Client: How does the starting design sit on this toxin from Paraburkholderia terrae?

Target: MAATFVELAPFRRCREDYLMDDEYRALQIVLMQNPEAGDVVRGTGGLRKLRFGDARRGKGKRGGLRVMYYYWVKGPQFWMFTLYDKDEVEDLSSKERGVLSEMLREVIKLADR

Starting binder: MTAEEKIEEKLREEGYNPDLLFGLPVPDDSGGYIVTNFFFMLRKKDGSVFLAIIVVRTDDDGEILSLKIKKFD

The two are predicted to dock like this:
């Protein structure tokens, strides 16, 4: 499978803090082999959350990375939304998830043209 | 200064904390210029959070030809 990986700004800003280039390539391979590997995040219109890096560089000390992404099947493309450590702030509030869901719907409309 | 940086600066002046989420370039078949939809998460001091969509047209050199607010809650 050949797919394009589109990095959203939050992902781009933090990726190098969490993933070396070879780890990012490994993440991309996992997603290309199984685009639906991540669980759908409730209330977001189809964003997925994938656990990554549990036994890799960082030796489980940083295990529990969460990758938020969207698989746009028509590309095919992976839209890489953000990365975070599960031990940091879990995440987006329900209001923030609503904004991401709203954005996702608008982006899909534009991409579907 | 890039288009998104100019927009962020203006939004901060208006009292928002902008967080650029995505810039989606959309080819314009009729014009030969680039249309980009910038998606921002805007946070206000009172804790409210909104989506803003700002549509920017640029020429081949990246100069802003027009800017339009498509969504602002």

Consultant: The binder lays its sheet against the target's C-terminal helix, from Lys95 to Leu110, while its first strand meets the target around Ala9. Every structure and outcome here comes from prediction, with no binding measured.

Client: What happens with Asn37→Tyr and Met41→Ala, in the binder's second strand?

Consultant: Predicted affinity falls sharply. In the parent, our best design so far, Asn37 touches target Leu110, and Met41 covers Glu96, Val99 and Leu100. The mutant has no reliable placement. Alanine may leave a hollow, or tyrosine may crowd its site.

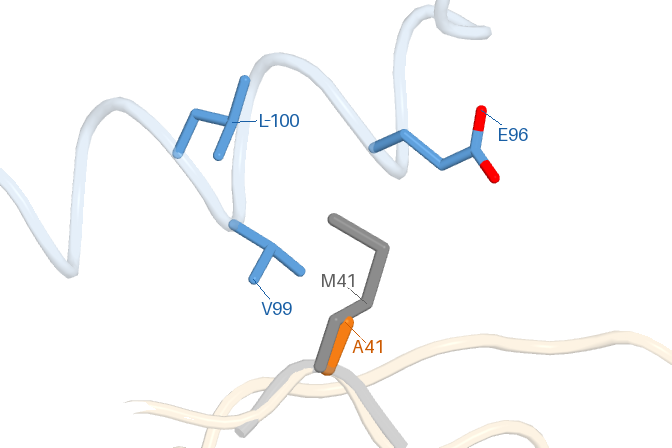
Met41→Ala overlaid on the parent's pose near Glu96, Val99 and Leu100, with the old side chain gray, the new orange and target residues blue. The close-ups each come from a single predicted structure, whose polar contacts are dashed; only those that persist from model to model count as bonds in the text.

Client: And Val49→Tyr, in the third strand?

Consultant: The calculation strongly disfavors it. Valine nestles against target Lys95, Glu96 and Val99, whereas the mutant finds no convincing binding mode. The ring is probably too large.

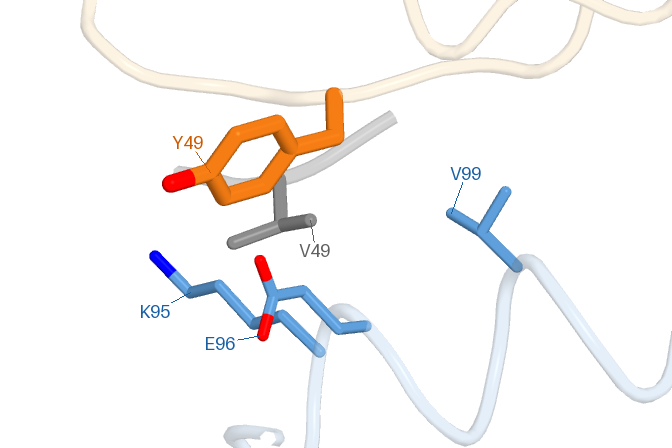
Val49→Tyr beside target Lys95, Glu96 and Val99.

Client: Leu51→Glu, along the same strand?

Consultant: Predicted affinity drops steeply, and the docking becomes uncertain. Leucine lies against target Val99, Glu102 and Met103, so glutamate would put a charge on a greasy patch, beside another acid.

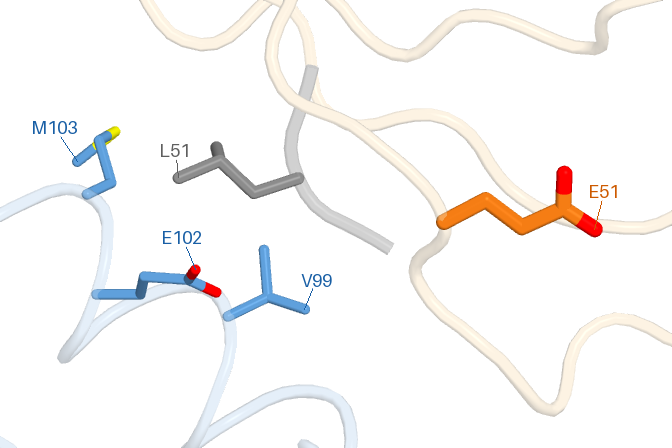
Leu51→Glu overlaid on the parent's pose near target Val99, Glu102 and Met103.

Client: What about Leu21→Ile, in the first strand?

Consultant: It is disfavored by the calculation. Both residues touch target Leu100 and Met103 and make a backbone hydrogen bond with Ala9, though binder Val49 loses contact with Glu96. Isoleucine's earlier branch may subtly shift the fit.

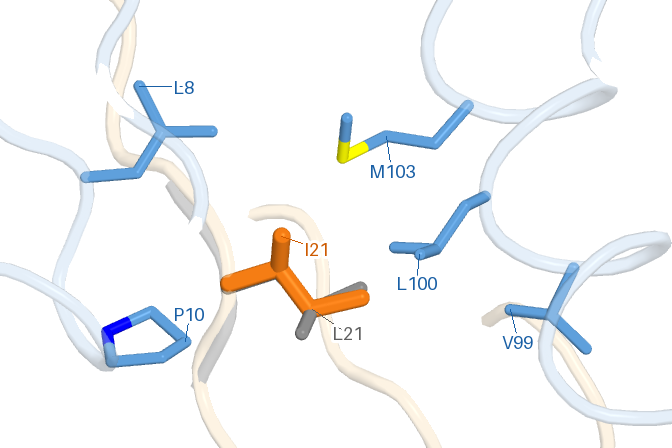
Leu21→Ile among target Leu8, Pro10, Val99, Leu100 and Met103.

Client: Leu51→Met?

Consultant: Predicted affinity falls a long way. Methionine keeps leucine's three partners, but binder Leu21 loses its backbone bond to Ala9, and binder Lys71 stops packing against Glu102. Shape seems to matter here as well as hydrophobicity.

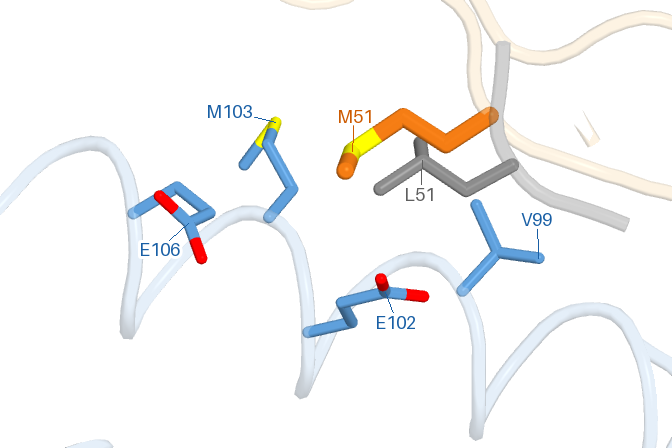
Leu51→Met near target Val99, Glu102, Met103 and Glu106.

Client: Arg43→Ser, in the second strand, together with Val49→Leu?

Consultant: The pair is heavily disfavored by the calculation, with no dependable pose. Serine cannot replace arginine's salt bridge to target Glu96, and leucine may overfill valine's spot. Either could be responsible.

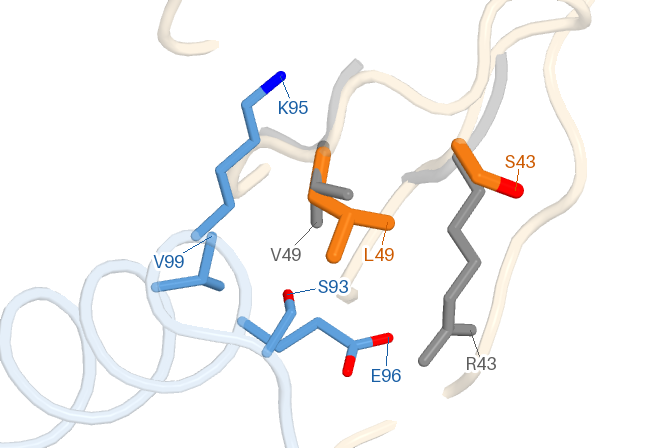
Arg43→Ser and Val49→Leu overlaid on the parent's pose near target Ser93, Lys95, Glu96 and Val99.

Client: Gly23→Asp, in the first strand?

Consultant: Predicted affinity rises, and this mutant becomes the parent. Neither residue holds a steady contact with the target, so the contacts leave the gain unexplained.

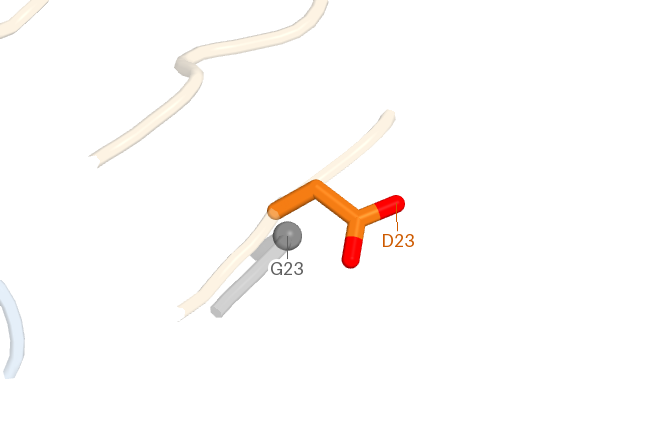
Gly23→Asp, with no target residue near enough to draw.

Client: Asn37→His?

Consultant: Predicted affinity is essentially unchanged, so the parent keeps asparagine. Histidine rests on target Leu110 just as asparagine does, suggesting some tolerance here.

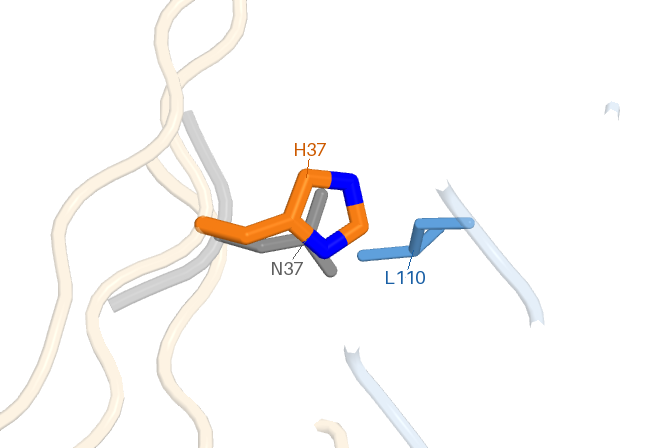
Asn37→His beside target Leu110.

Client: And Asn37→His combined with Leu24→Ile, in the first strand?

Consultant: The calculation favors this mutant, and both mutations carry forward. His37 stays on target Leu110, while position 24 moves from Leu110 to Val107. Since histidine alone makes little difference, isoleucine probably supplies the gain, perhaps by fitting the helix's hydrophobic face better.

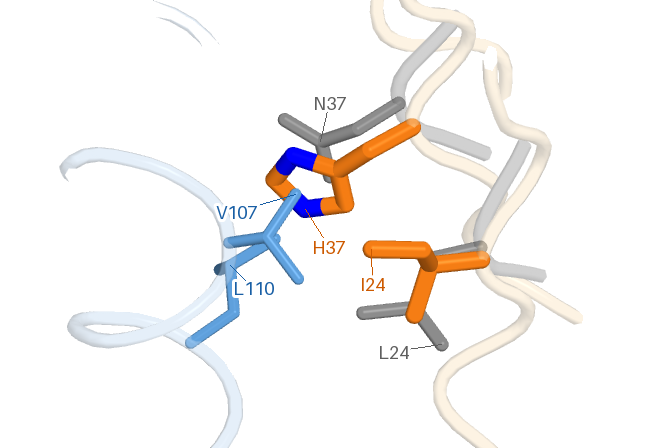
Leu24→Ile and Asn37→His near target Val107 and Leu110.

Client: Leu20→Met with Leu21→Met, both in that strand?

Consultant: There is a large fall in predicted affinity. Leu20 packs against target Ala9 and forms a backbone hydrogen bond to Arg13; Met20 only grazes them. Met21 keeps Phe81 and Met103 and picks up Pro10, but loses Leu100 and the backbone bond to Ala9. The flexible pair may anchor the strand poorly, despite new contacts elsewhere.

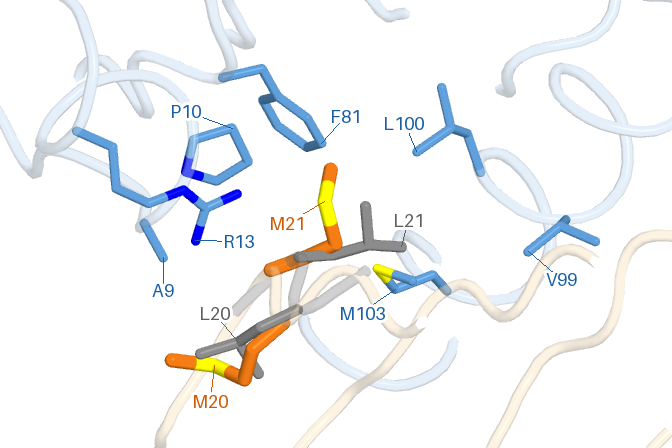
Leu20→Met and Leu21→Met among target Ala9, Pro10, Arg13, Phe81, Val99, Leu100 and Met103.

Client: Phe22→Ala, next door?

Consultant: Predicted affinity rises, giving a new parent. Phenylalanine packs against target Val6, Leu8 and Val107, while alanine merely brushes Leu8, Phe81 and Met103. Binder Asp23 now touches Ala9 and hydrogen-bonds to its backbone, and binder Glu8 replaces Asp19 in the salt bridge to Arg13. The backbone bonds from Leu20 and Leu21 disappear. Removing the ring may let the strand settle differently.

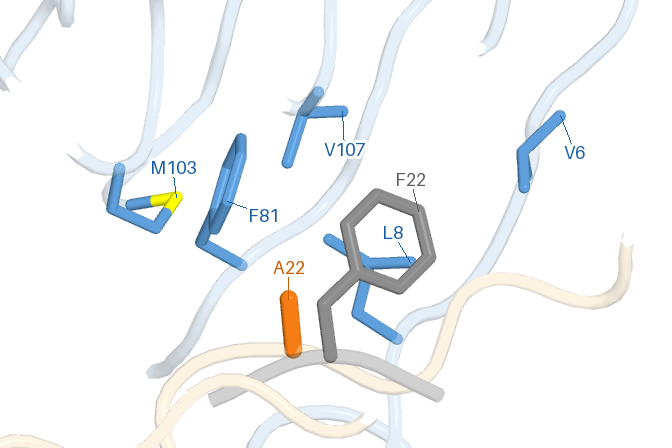
Phe22→Ala near target Val6, Leu8, Phe81, Met103 and Val107.

Client: Phe50→Ser, in the third strand?

Consultant: The calculation disfavors it strongly and gives no trustworthy placement. Phenylalanine only skims target Val99, so lost contact explains little. It may instead support the binder's own fold.

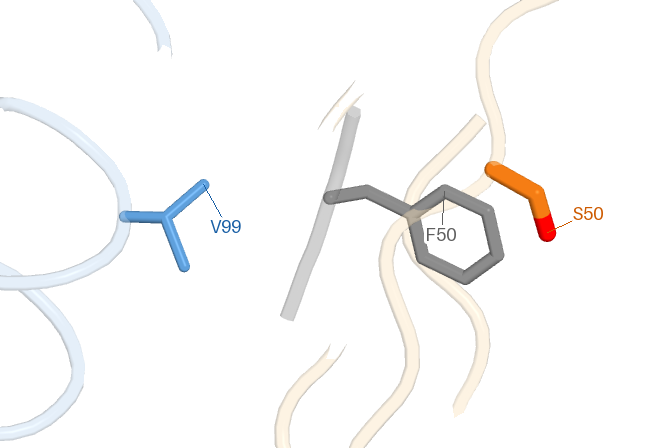
Phe50→Ser overlaid on the parent's pose near target Val99.

Client: Leu51→Lys plus Ile53→Val, on that strand?

Consultant: Predicted affinity falls substantially. Lys51 keeps target Met103 and forms a salt bridge with Glu102, but leaves Val99, while binder Lys71 loses its own bridge to Glu102. The shorter Val53 no longer reaches Glu106. Apparently one bridge is traded for another at the cost of packing, though neither mutation can be singled out.

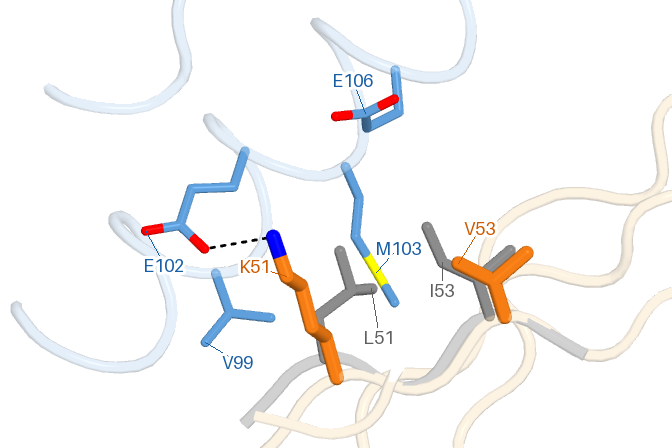
Leu51→Lys and Ile53→Val near target Val99, Glu102, Met103 and Glu106.

Client: Ile24→Arg?

Consultant: Predicted affinity drops sharply. Isoleucine here touches target Val107 and Leu110. Arginine packs against Leu110 and Ala111 and hydrogen-bonds to Leu110's backbone, but gives up Val107. Binder Asp23 also loses Ala9, and binder Glu8 loses Arg13. A compact hydrophobic residue seems better suited.

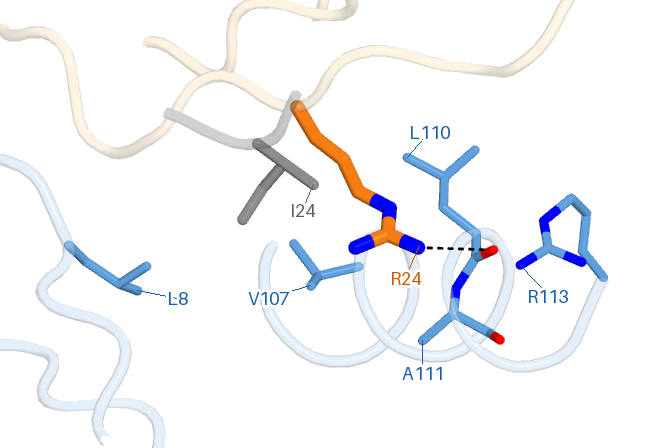
Ile24→Arg among target Leu8, Val107, Leu110, Ala111 and Arg113.

Client: Asp23→Glu with Ser66→Glu, the latter in the fourth strand?

Consultant: The calculation weighs heavily against them. Glu23 retains aspartate's salt bridge to target Arg12 but loses both the packing and the hydrogen bond at Ala9, and Arg13 switches back to binder Asp19. Position 66 has no steady target contact either way. The longer acid at 23 may fit poorly, though Glu66 could contribute.

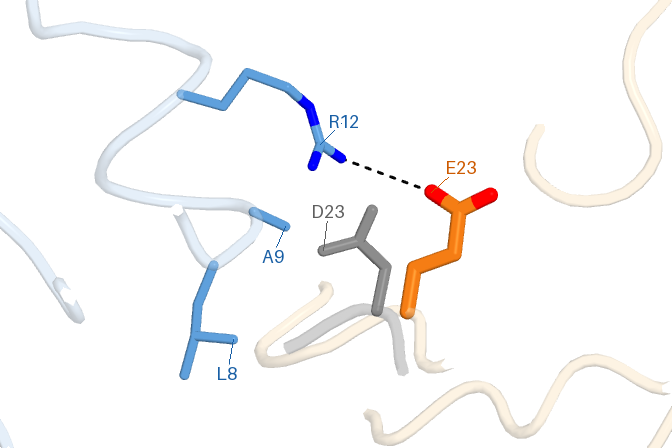
Asp23→Glu near target Leu8, Ala9 and Arg12.

Client: Asp23→Met?

Consultant: Predicted affinity falls far below the parent's. Methionine holds neither target Ala9 nor Arg12, and Arg13 again trades binder Glu8 for Asp19. This suggests aspartate's short, charged side chain matters in this arrangement.

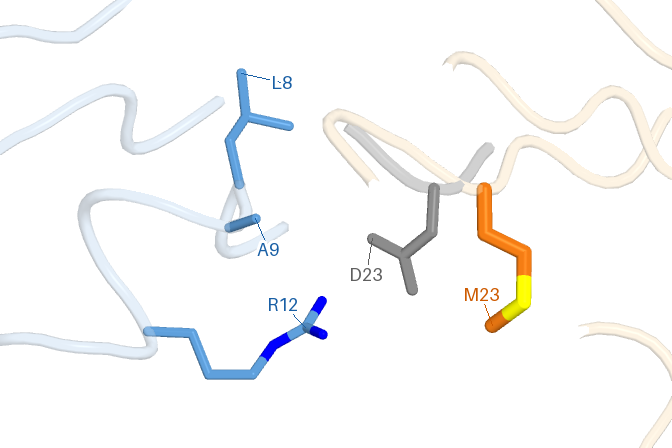
Asp23→Met near target Leu8, Ala9 and Arg12.

Client: Which design comes out best?

Consultant: The one carrying Phe22→Ala, Gly23→Asp, Leu24→Ile and Asn37→His. Its predicted affinity is far above the starting design's, and its interface is modelled with confidence.

Final binder: MTAEEKIEEKLREEGYNPDLLADIPVPDDSGGYIVTHFFFMLRKKDGSVFLAIIVVRTDDDGEILSLKIKKFD

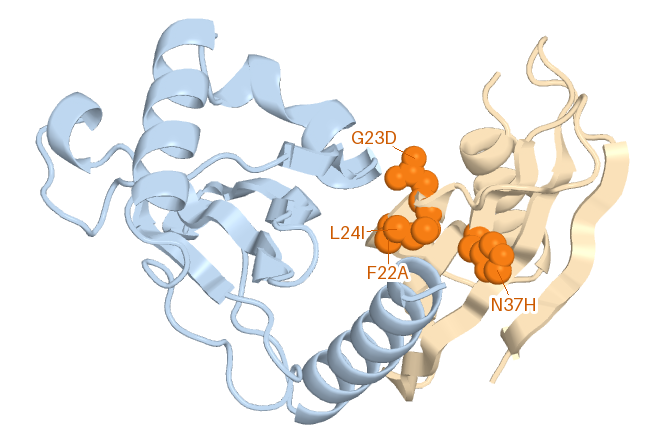
The final complex, with the target pale blue, the binder pale orange and side chains that differ from the start as orange spheres.

Client: So what does this target want from a binder?

Consultant: The predictions favor a closely fitted hydrophobic sheet along the target helix. Binder Leu21, Phe39, Met41, Val49 and Leu51 cover its stretch from Val99 to Val107, Ile53 meets Glu106, and Ile24 reaches Val107 and Leu110. Charges belong around the rim, with binder Arg43 and Lys71 meeting target Glu96 and Glu102, and binder Asp23 and Glu8 meeting Arg12 and Arg13.

They also favor a small residue at binder position 22, aspartate at 23 and phenylalanine at 50, while 37 accepts asparagine or histidine. They argue against bulk at 49, charge at 24 or 51, and even conservative replacements for the leucines at 21 and 51.